# A nanobody at the surface of a DUF192 protein

The starting design was a 118-residue nanobody that had no reliable modelled position on its target, a DUF192 domain-containing protein from a candidate division Zixibacteria bacterium. All structures and binding outcomes here were computed, not measured.

Target sequence: MSEKDKLENNTDEPALLAVNVSKEKTVLAQRVEWAGTSAGRRHGLLGRSELDPEEGMYLAPCQWIHTFWMKFPIDVLFLAKNGRVMAIHHSLRPFRLSRPVLRAQGVLELAAGRARATNTEIGDIVEFWEERVR

Starting nanobody: EVQLQASGGGLVQPGGSLRLSCAASGITIEDYPMSWYRQAPGKQREVVATISINGNTYYQDSVEGRFTISRDMAKNTVYLQMNSLKPEDTAVYFCNAKRILTSFGNYWGQGTQVTVSS

The predicted pose of the binder on its target:
Amino acid sequence: MSEKDKLENNTDEPALLAVNVSKEKTVLAQRVEWAGTSAGRRHGLLGRSELDPEEGMYLAPCQWIHTFWMKFPIDVLFLAKNGRVMAIHHSLRPFRLSRPVLRAQGVLELAAGRARATNTEIGDIVEFWEERVR
Amino acid sequence: EVQLQASGGGLVQPGGSLRLSCAASGITIEDYPMSWYRQAPGKQREVVATISINGNTYYQDSVEGRFTISRDMAKNTVYLQMNSLKPEDTAVYFCNAKRILTSFGNYWGQGTQVTVSS
């Protein structure tokens, strides 16, 4: 057993697909990072200079977000416990603070324009998959 | 303590059927997306079938039409019905409960061997 096998590192979790199952399993993002820890939330998109169309970030628990110190706009989806889209902010610009969505369990952050490009709407169901399945 | 106990594997001829079971304790399967994975010798582990908390089912292309994932809430058990088995289906099969939307949980059962050969 190598030395590296004894290290705990949750950042080695596989990237996740975010899939809109209400829109024929359209992939919203192929590499979603989960930021459910305090450290992960601090590392959200605030430290990035860009977000490519395949990338995303899921923050949970989370009922609101801000884009202070962001360098680029993003799409923001508030998701319920079962993955239902409760609210969408399209191309939310830097230096904004979202309204709280009190029933949301988490927030999926996508490249700006992804929600429209995938025809994602309020009421759609989003699921997270480790790899594409049918 | 969370436990997922997979069973139902065995040796079967091509074209045969098996039903795998995954009895869960320590979690309620209604709250967890449940999946079956498999790993053949020398291959990476791969997802075979998933049933979401909403009851939607999803399959790898190579097994769609032949395998069916289901669950029985009263028995807290997930099943994989495998029909028309092929030698390529030979692998160790694992059940998995993984939840991200509310809080992270990721639990694996012990594998059960499925061997398809004449």

Numbering runs sequentially along each chain, without an antibody scheme. Each variant was built on the best design so far, called the working design, and compared with it.

## The CDR2 and CDR3 loops

The first variant put glutamine in place of the binder's Leu101, in CDR3, and predicted affinity diminished. The side chain became polar, but neither version docked convincingly, so no contacts could explain the loss.

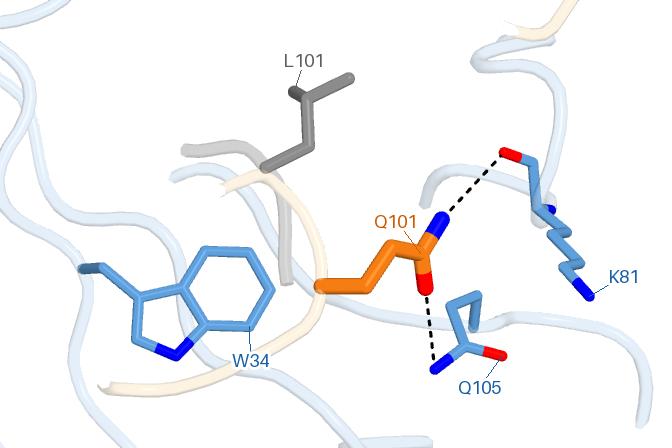
Glutamine (orange) in place of Leu101 (gray), with target Trp34, Lys81 and Gln105 (blue) and the old binder laid onto the new pose. In every panel, a dashed line is a polar contact in that particular model; some don't hold up in repeat predictions, and the text doesn't count them.

The outcome of alanine in place of Asn54, in CDR2, was a loss in predicted engagement. The mutation removed an amide capable of hydrogen bonding, though with placement still uncertain, no partner could be assigned to it.

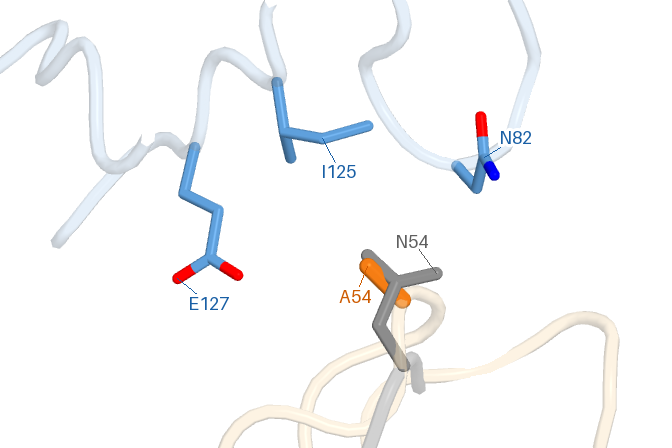
Alanine in place of Asn54, with target Asn82, Ile125 and Glu127.

With serine in place of Lys98, in CDR3, predicted binding fell. A long, positive side chain became short and neutral. Again there was no dependable pose to interpret, and the starting design was kept.

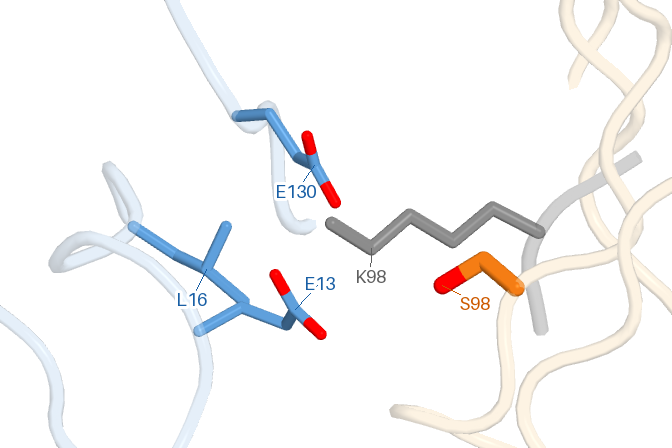
Serine in place of Lys98, with target Glu13, Leu16 and Glu130.

As far as predicted binding went, glycine in place of Tyr58, in CDR2, was strongly beneficial. The nanobody now docked convincingly, with Gly58 just grazing the target's Trp129, Val133 and Arg134. Since glycine offered so little contact itself, removing the ring probably let CDR2 settle against the target's C-terminal stretch. This variant became the working design.

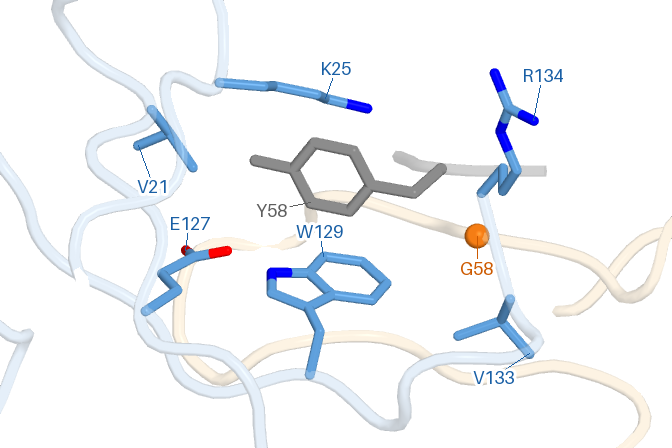
Glycine in place of Tyr58, with target Glu127, Trp129, Val133 and Arg134.

## CDR3 and the target's N-terminal loop

In terms of predicted binding, tyrosine in place of Phe104 together with leucine in place of Asn106 was an improvement. Phe104 had rested on target Trp34, and tyrosine reached Leu16 as well. Asn106 had only brushed target Glu8 and Glu13, whereas leucine packed against Glu13. Elsewhere, binder Ser35 gained a hydrogen bond to target Glu130, and binder Ser52 packed against target Glu127. Fuller CDR3 packing plausibly helped, though neither mutation could be credited alone. Both were carried forward.

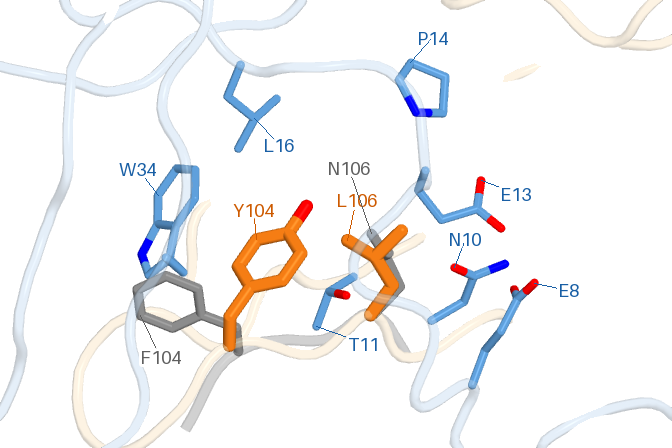
Tyrosine in place of Phe104 and leucine in place of Asn106, with target Glu8, Glu13, Leu16 and Trp34.

Next came alanine in place of Gly58 and phenylalanine in place of both Leu101 and Leu106, and predicted affinity improved. Alanine's methyl group turned a light touch on target Trp129, Val133 and Arg134 into real packing. Phe101 kept leucine's contacts with target Lys81 and Gln105, including a backbone hydrogen bond to the latter. Phe106 spread from target Glu13 onto Pro14 and Leu16, nonpolar surfaces suited to a ring, and added a backbone hydrogen bond to Glu13.

Binder Tyr37, Ile53 and Ile100 also gained packing, while binder Thr50 lost a hydrogen bond to target Glu130. The mutations shared the credit, and all three entered the working design.

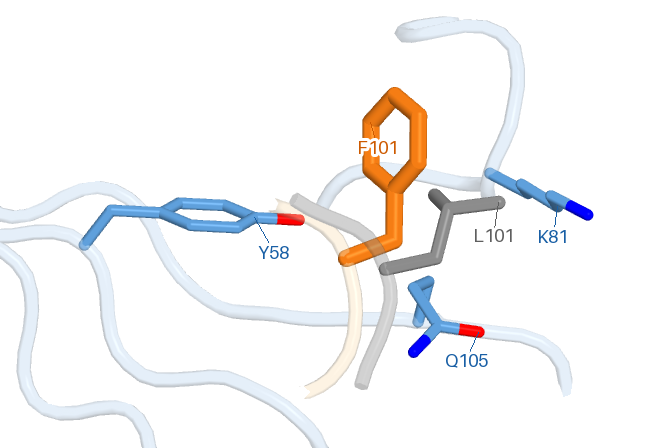
Phenylalanine in place of Leu101, with the target's Tyr58, Lys81 and Gln105.

## Position 58 and the CDR3 packing surface

The outcome of glutamate in place of Ala58 and arginine in place of Gly105 was a large loss in predicted engagement. Ala58 had fitted against target Trp129, Val133 and Arg134, while Gly105, in CDR3, had skimmed target Glu13. Although each new charge might seem to complement a neighbor, the variant had no reliable pose. Added bulk or a buried charge may have been responsible.

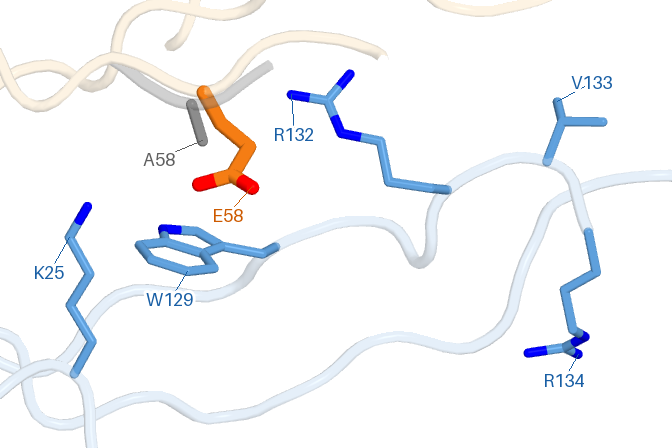
Glutamate in place of Ala58, with target Trp129, Arg132, Val133 and Arg134.

With tyrosine in place of Ala58 and valine in place of Ile100, predicted binding fell sharply. Tyrosine kept alanine's partners and even hydrogen-bonded to target Glu127. The shorter valine, in CDR3, retained target Trp34 and Phe128 but lost Leu16. Binder Ile53 and Asn56 also lost packing, and binder Phe101 changed partners. The new hydrogen bond apparently could not offset these disturbances.

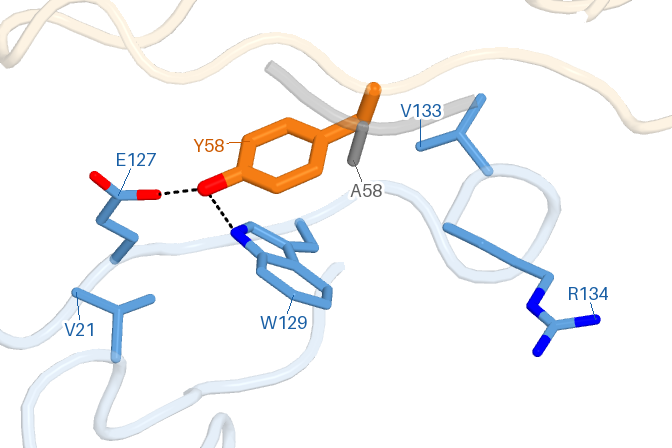
Tyrosine in place of Ala58, with target Glu127, Trp129, Val133 and Arg134.

As far as predicted binding went, phenylalanine in place of Tyr104 with asparagine in place of Phe106 was strongly detrimental. In the working design, Tyr104 also reached target Glu13 and hydrogen-bonded to the backbone of Pro14. Phenylalanine, lacking the hydroxyl, kept only Leu16 and Trp34. Asn106 gave up all of the ring's contacts and merely brushed target Leu7. Together, these reversions seemed to loosen the hold on the target's N-terminal loop.

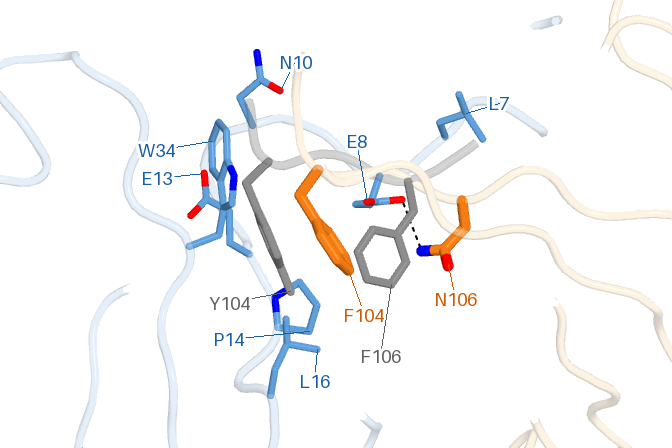
Phenylalanine in place of Tyr104 and asparagine in place of Phe106, with target Leu7, Glu13, Pro14, Leu16 and Trp34.

In terms of predicted binding, methionine in place of Ala58 with asparagine in place of Phe106 was a large step backward. Methionine packed on the same target residues as alanine, but Asn106 made no lasting contact. The nanobody shifted, and its Ser35 and Tyr37 lost contacts with target Glu130. Losing the ring again was a likely cause, though methionine's length could have contributed.

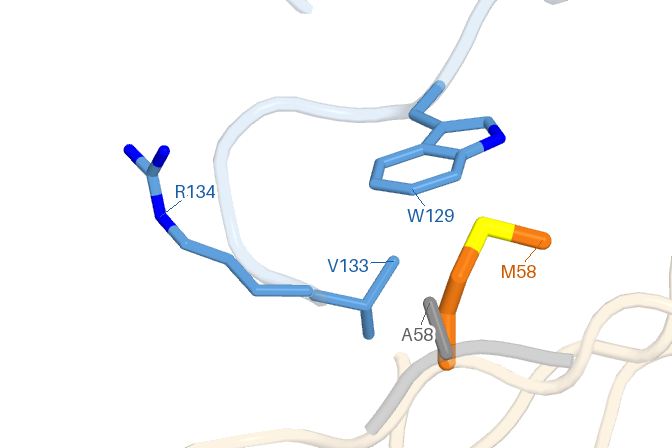
Methionine in place of Ala58, with target Trp129, Val133 and Arg134.

## Around the target's Glu127, Glu130 and Trp34

Glycine in place of Ser52, in CDR2, was paired with arginine in place of Gly105, and predicted affinity diminished. Serine's hydroxyl had hydrogen-bonded to target Glu127, which glycine hardly reached. Arg105 only skimmed target Glu13, as glycine had, and formed no salt bridge. The variant thus appeared to surrender a useful polar contact for little return.

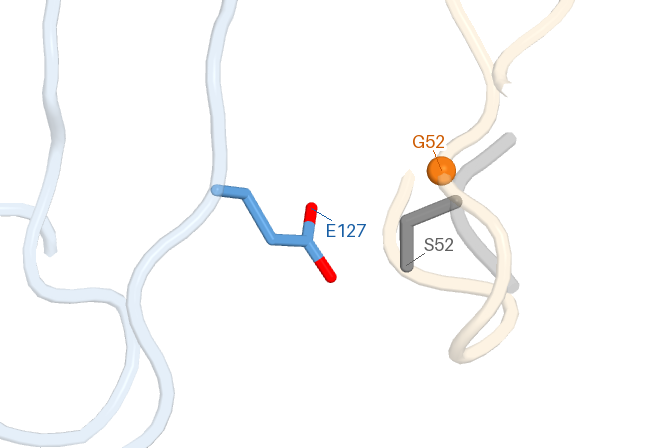
Glycine in place of Ser52, with target Glu127.

The outcome of alanine in place of Ser35, valine in place of Ile100 and tyrosine in place of Ser103 was a loss in predicted engagement. Ala35, in CDR1, could not keep serine's hydrogen bond to target Glu130. Val100 still packed on target Trp34 but lost Leu16, Phe128 and the backbone hydrogen bond to Trp34. Ser103, in CDR3, had grazed that tryptophan, while tyrosine found no steady partner. The losses at 35 and 100 seemed the likelier causes.

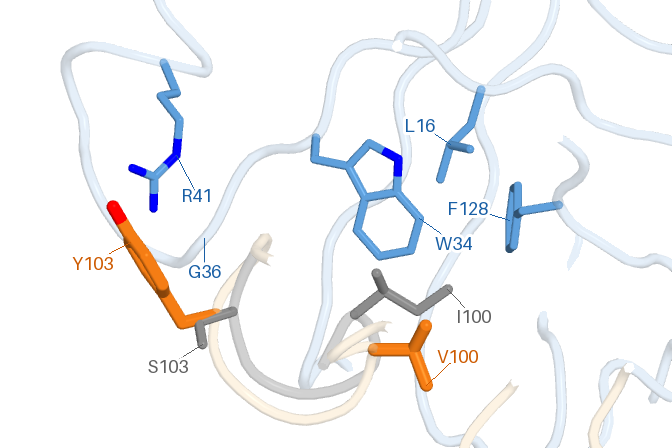
Valine in place of Ile100 and tyrosine in place of Ser103, with target Leu16, Trp34 and Phe128.

With phenylalanine in place of Asn54, valine in place of Ile100 and arginine in place of Phe101, predicted binding fell steeply. No trustworthy pose remained. Asn54 had hydrogen-bonded to target Glu127 and the backbone of Asn82, which a phenyl ring could not do. Valine shortened a well-packed side chain, and arginine replaced a ring lying on target Lys81 with a like charge. Any of these could have contributed.

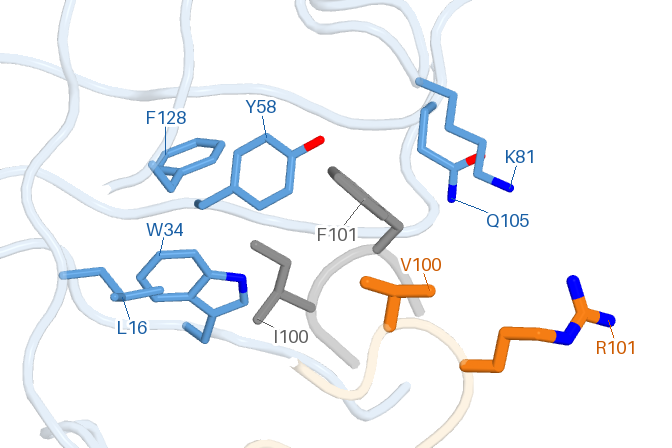
Valine in place of Ile100 and arginine in place of Phe101, laid onto the earlier pose with target Leu16, Trp34, Lys81, Gln105 and Phe128.

As far as predicted binding went, aspartate in place of Asn54 with arginine in place of Lys98 was highly detrimental. This variant also failed to dock convincingly. Aspartate could not donate asparagine's hydrogen bonds and may have repelled target Glu127. Lys98 had packed on target Leu16 and formed a salt bridge with Glu130. Arginine preserved the charge, but its broader tip may have fitted poorly.

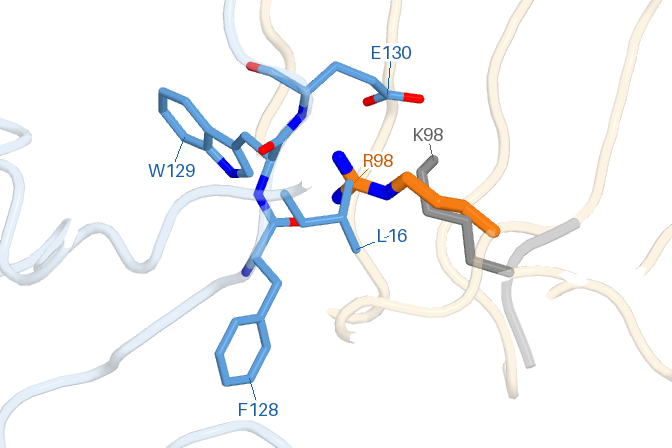
Arginine in place of Lys98, laid onto the earlier pose with target Leu16, Phe128, Trp129 and Glu130.

In terms of predicted binding, histidine in place of Asn54 with phenylalanine in place of Ile100 was a major step backward. Histidine kept the bond to the target's Asn82 backbone and added packing, but lost the hydrogen bond to Glu127. Phe100 retained isoleucine's packing partners without its backbone bond to target Trp34. The salt bridge from binder Asp31 to target Lys81 also disappeared. The larger rings seemed to come at the expense of polar contacts.

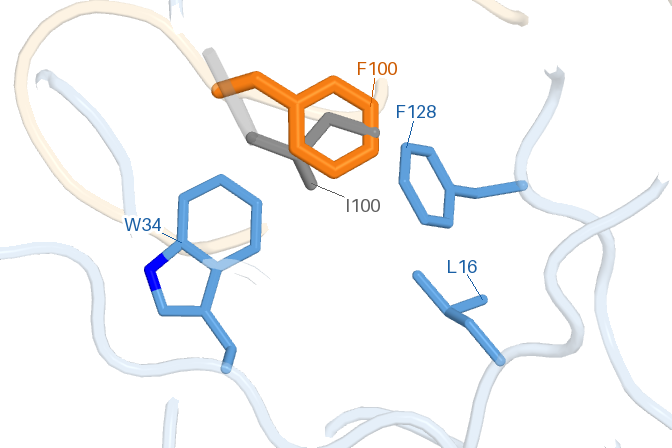
Phenylalanine in place of Ile100, with target Leu16, Trp34 and Phe128.

## The edges of the interface

Tyrosine in place of Ser103 was then tried alone, and predicted affinity was essentially retained. Serine's faint touch on target Trp34 gave way to no stable contact, suggesting that this position mattered little. That pointed to the mutations at 35 and 100 as the source of the earlier triple variant's loss. The working design kept serine.

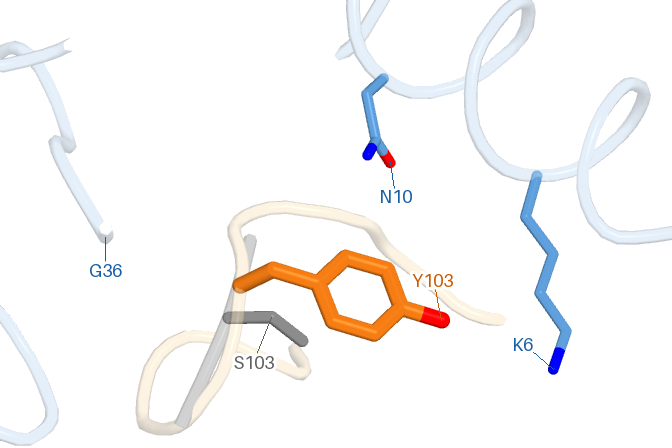
Tyrosine in place of Ser103, with target Lys6, Asn10 and Gly36.

The outcome of phenylalanine in place of Tyr59 and aspartate in place of Phe106 was a large loss in predicted engagement. Position 59, in CDR2, kept its backbone-to-backbone hydrogen bond with target Arg134, which needed no hydroxyl. Asp106 held none of the ring's contacts and may have been repelled by target Glu13. The pose shifted, costing binder Ser35, Tyr37 and Ser52 contacts. Position 106 was the likelier cause.

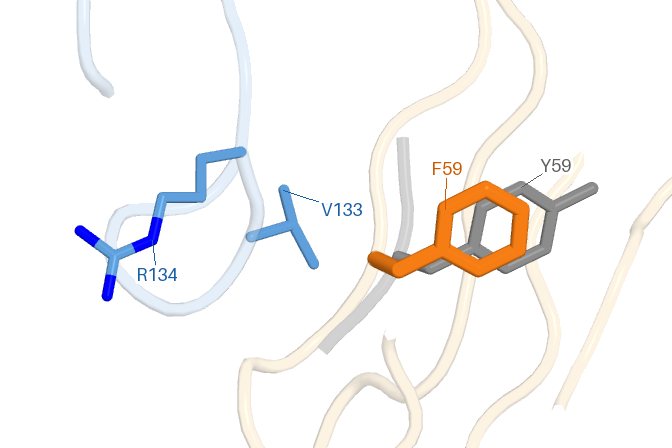
Phenylalanine in place of Tyr59, with target Val133 and Arg134.

## The whole interface

The best design overall was the sixth variant, which differed from the start by Ala58, Phe101, Tyr104 and Phe106. Its interface was confidently modelled, and its predicted binding was far better than the starting design's.

Final nanobody: EVQLQASGGGLVQPGGSLRLSCAASGITIEDYPMSWYRQAPGKQREVVATISINGNTAYQDSVEGRFTISRDMAKNTVYLQMNSLKPEDTAVYFCNAKRIFTSYGFYWGQGTQVTVSS

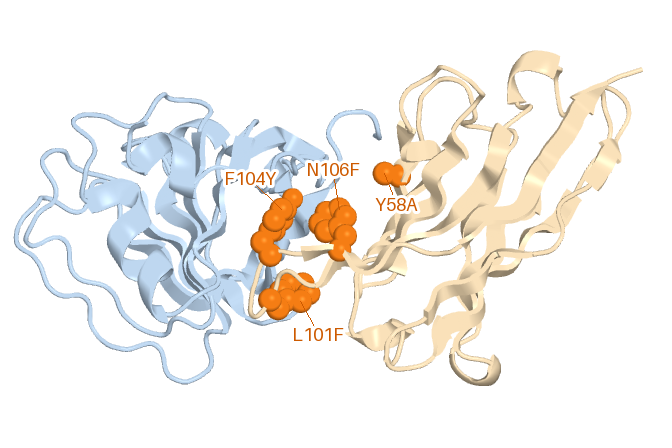
The final complex, with the target pale blue, the binder pale orange and the side chains that differ from the start as orange spheres.

The predictions favored a small residue at binder position 58, against target Trp129, Val133 and Arg134. In CDR3 they favored hydrophobic and aromatic packing: Ile100 on target Leu16, Trp34 and Phe128, Phe101 on target Lys81 and Gln105, and Tyr104 and Phe106 along the target's N-terminal loop.

The target's acidic residues were best met by hydrogen-bond donors. Binder Ser52, Asn54 and Asn56 engaged target Glu127, while binder Ser35, Tyr37 and the positively charged Lys98 engaged target Glu130. Binder Asp31 and Asp61, never varied, formed salt bridges with target Lys81 and Arg134, respectively.

The predictions argued against bulk at binder position 58, short polar or acidic residues at 106, resizing Ile100, and replacing the donors at 35, 52, 54 or 98. Most of that evidence came from combined mutations, so it supported the overall pattern more firmly than any single choice.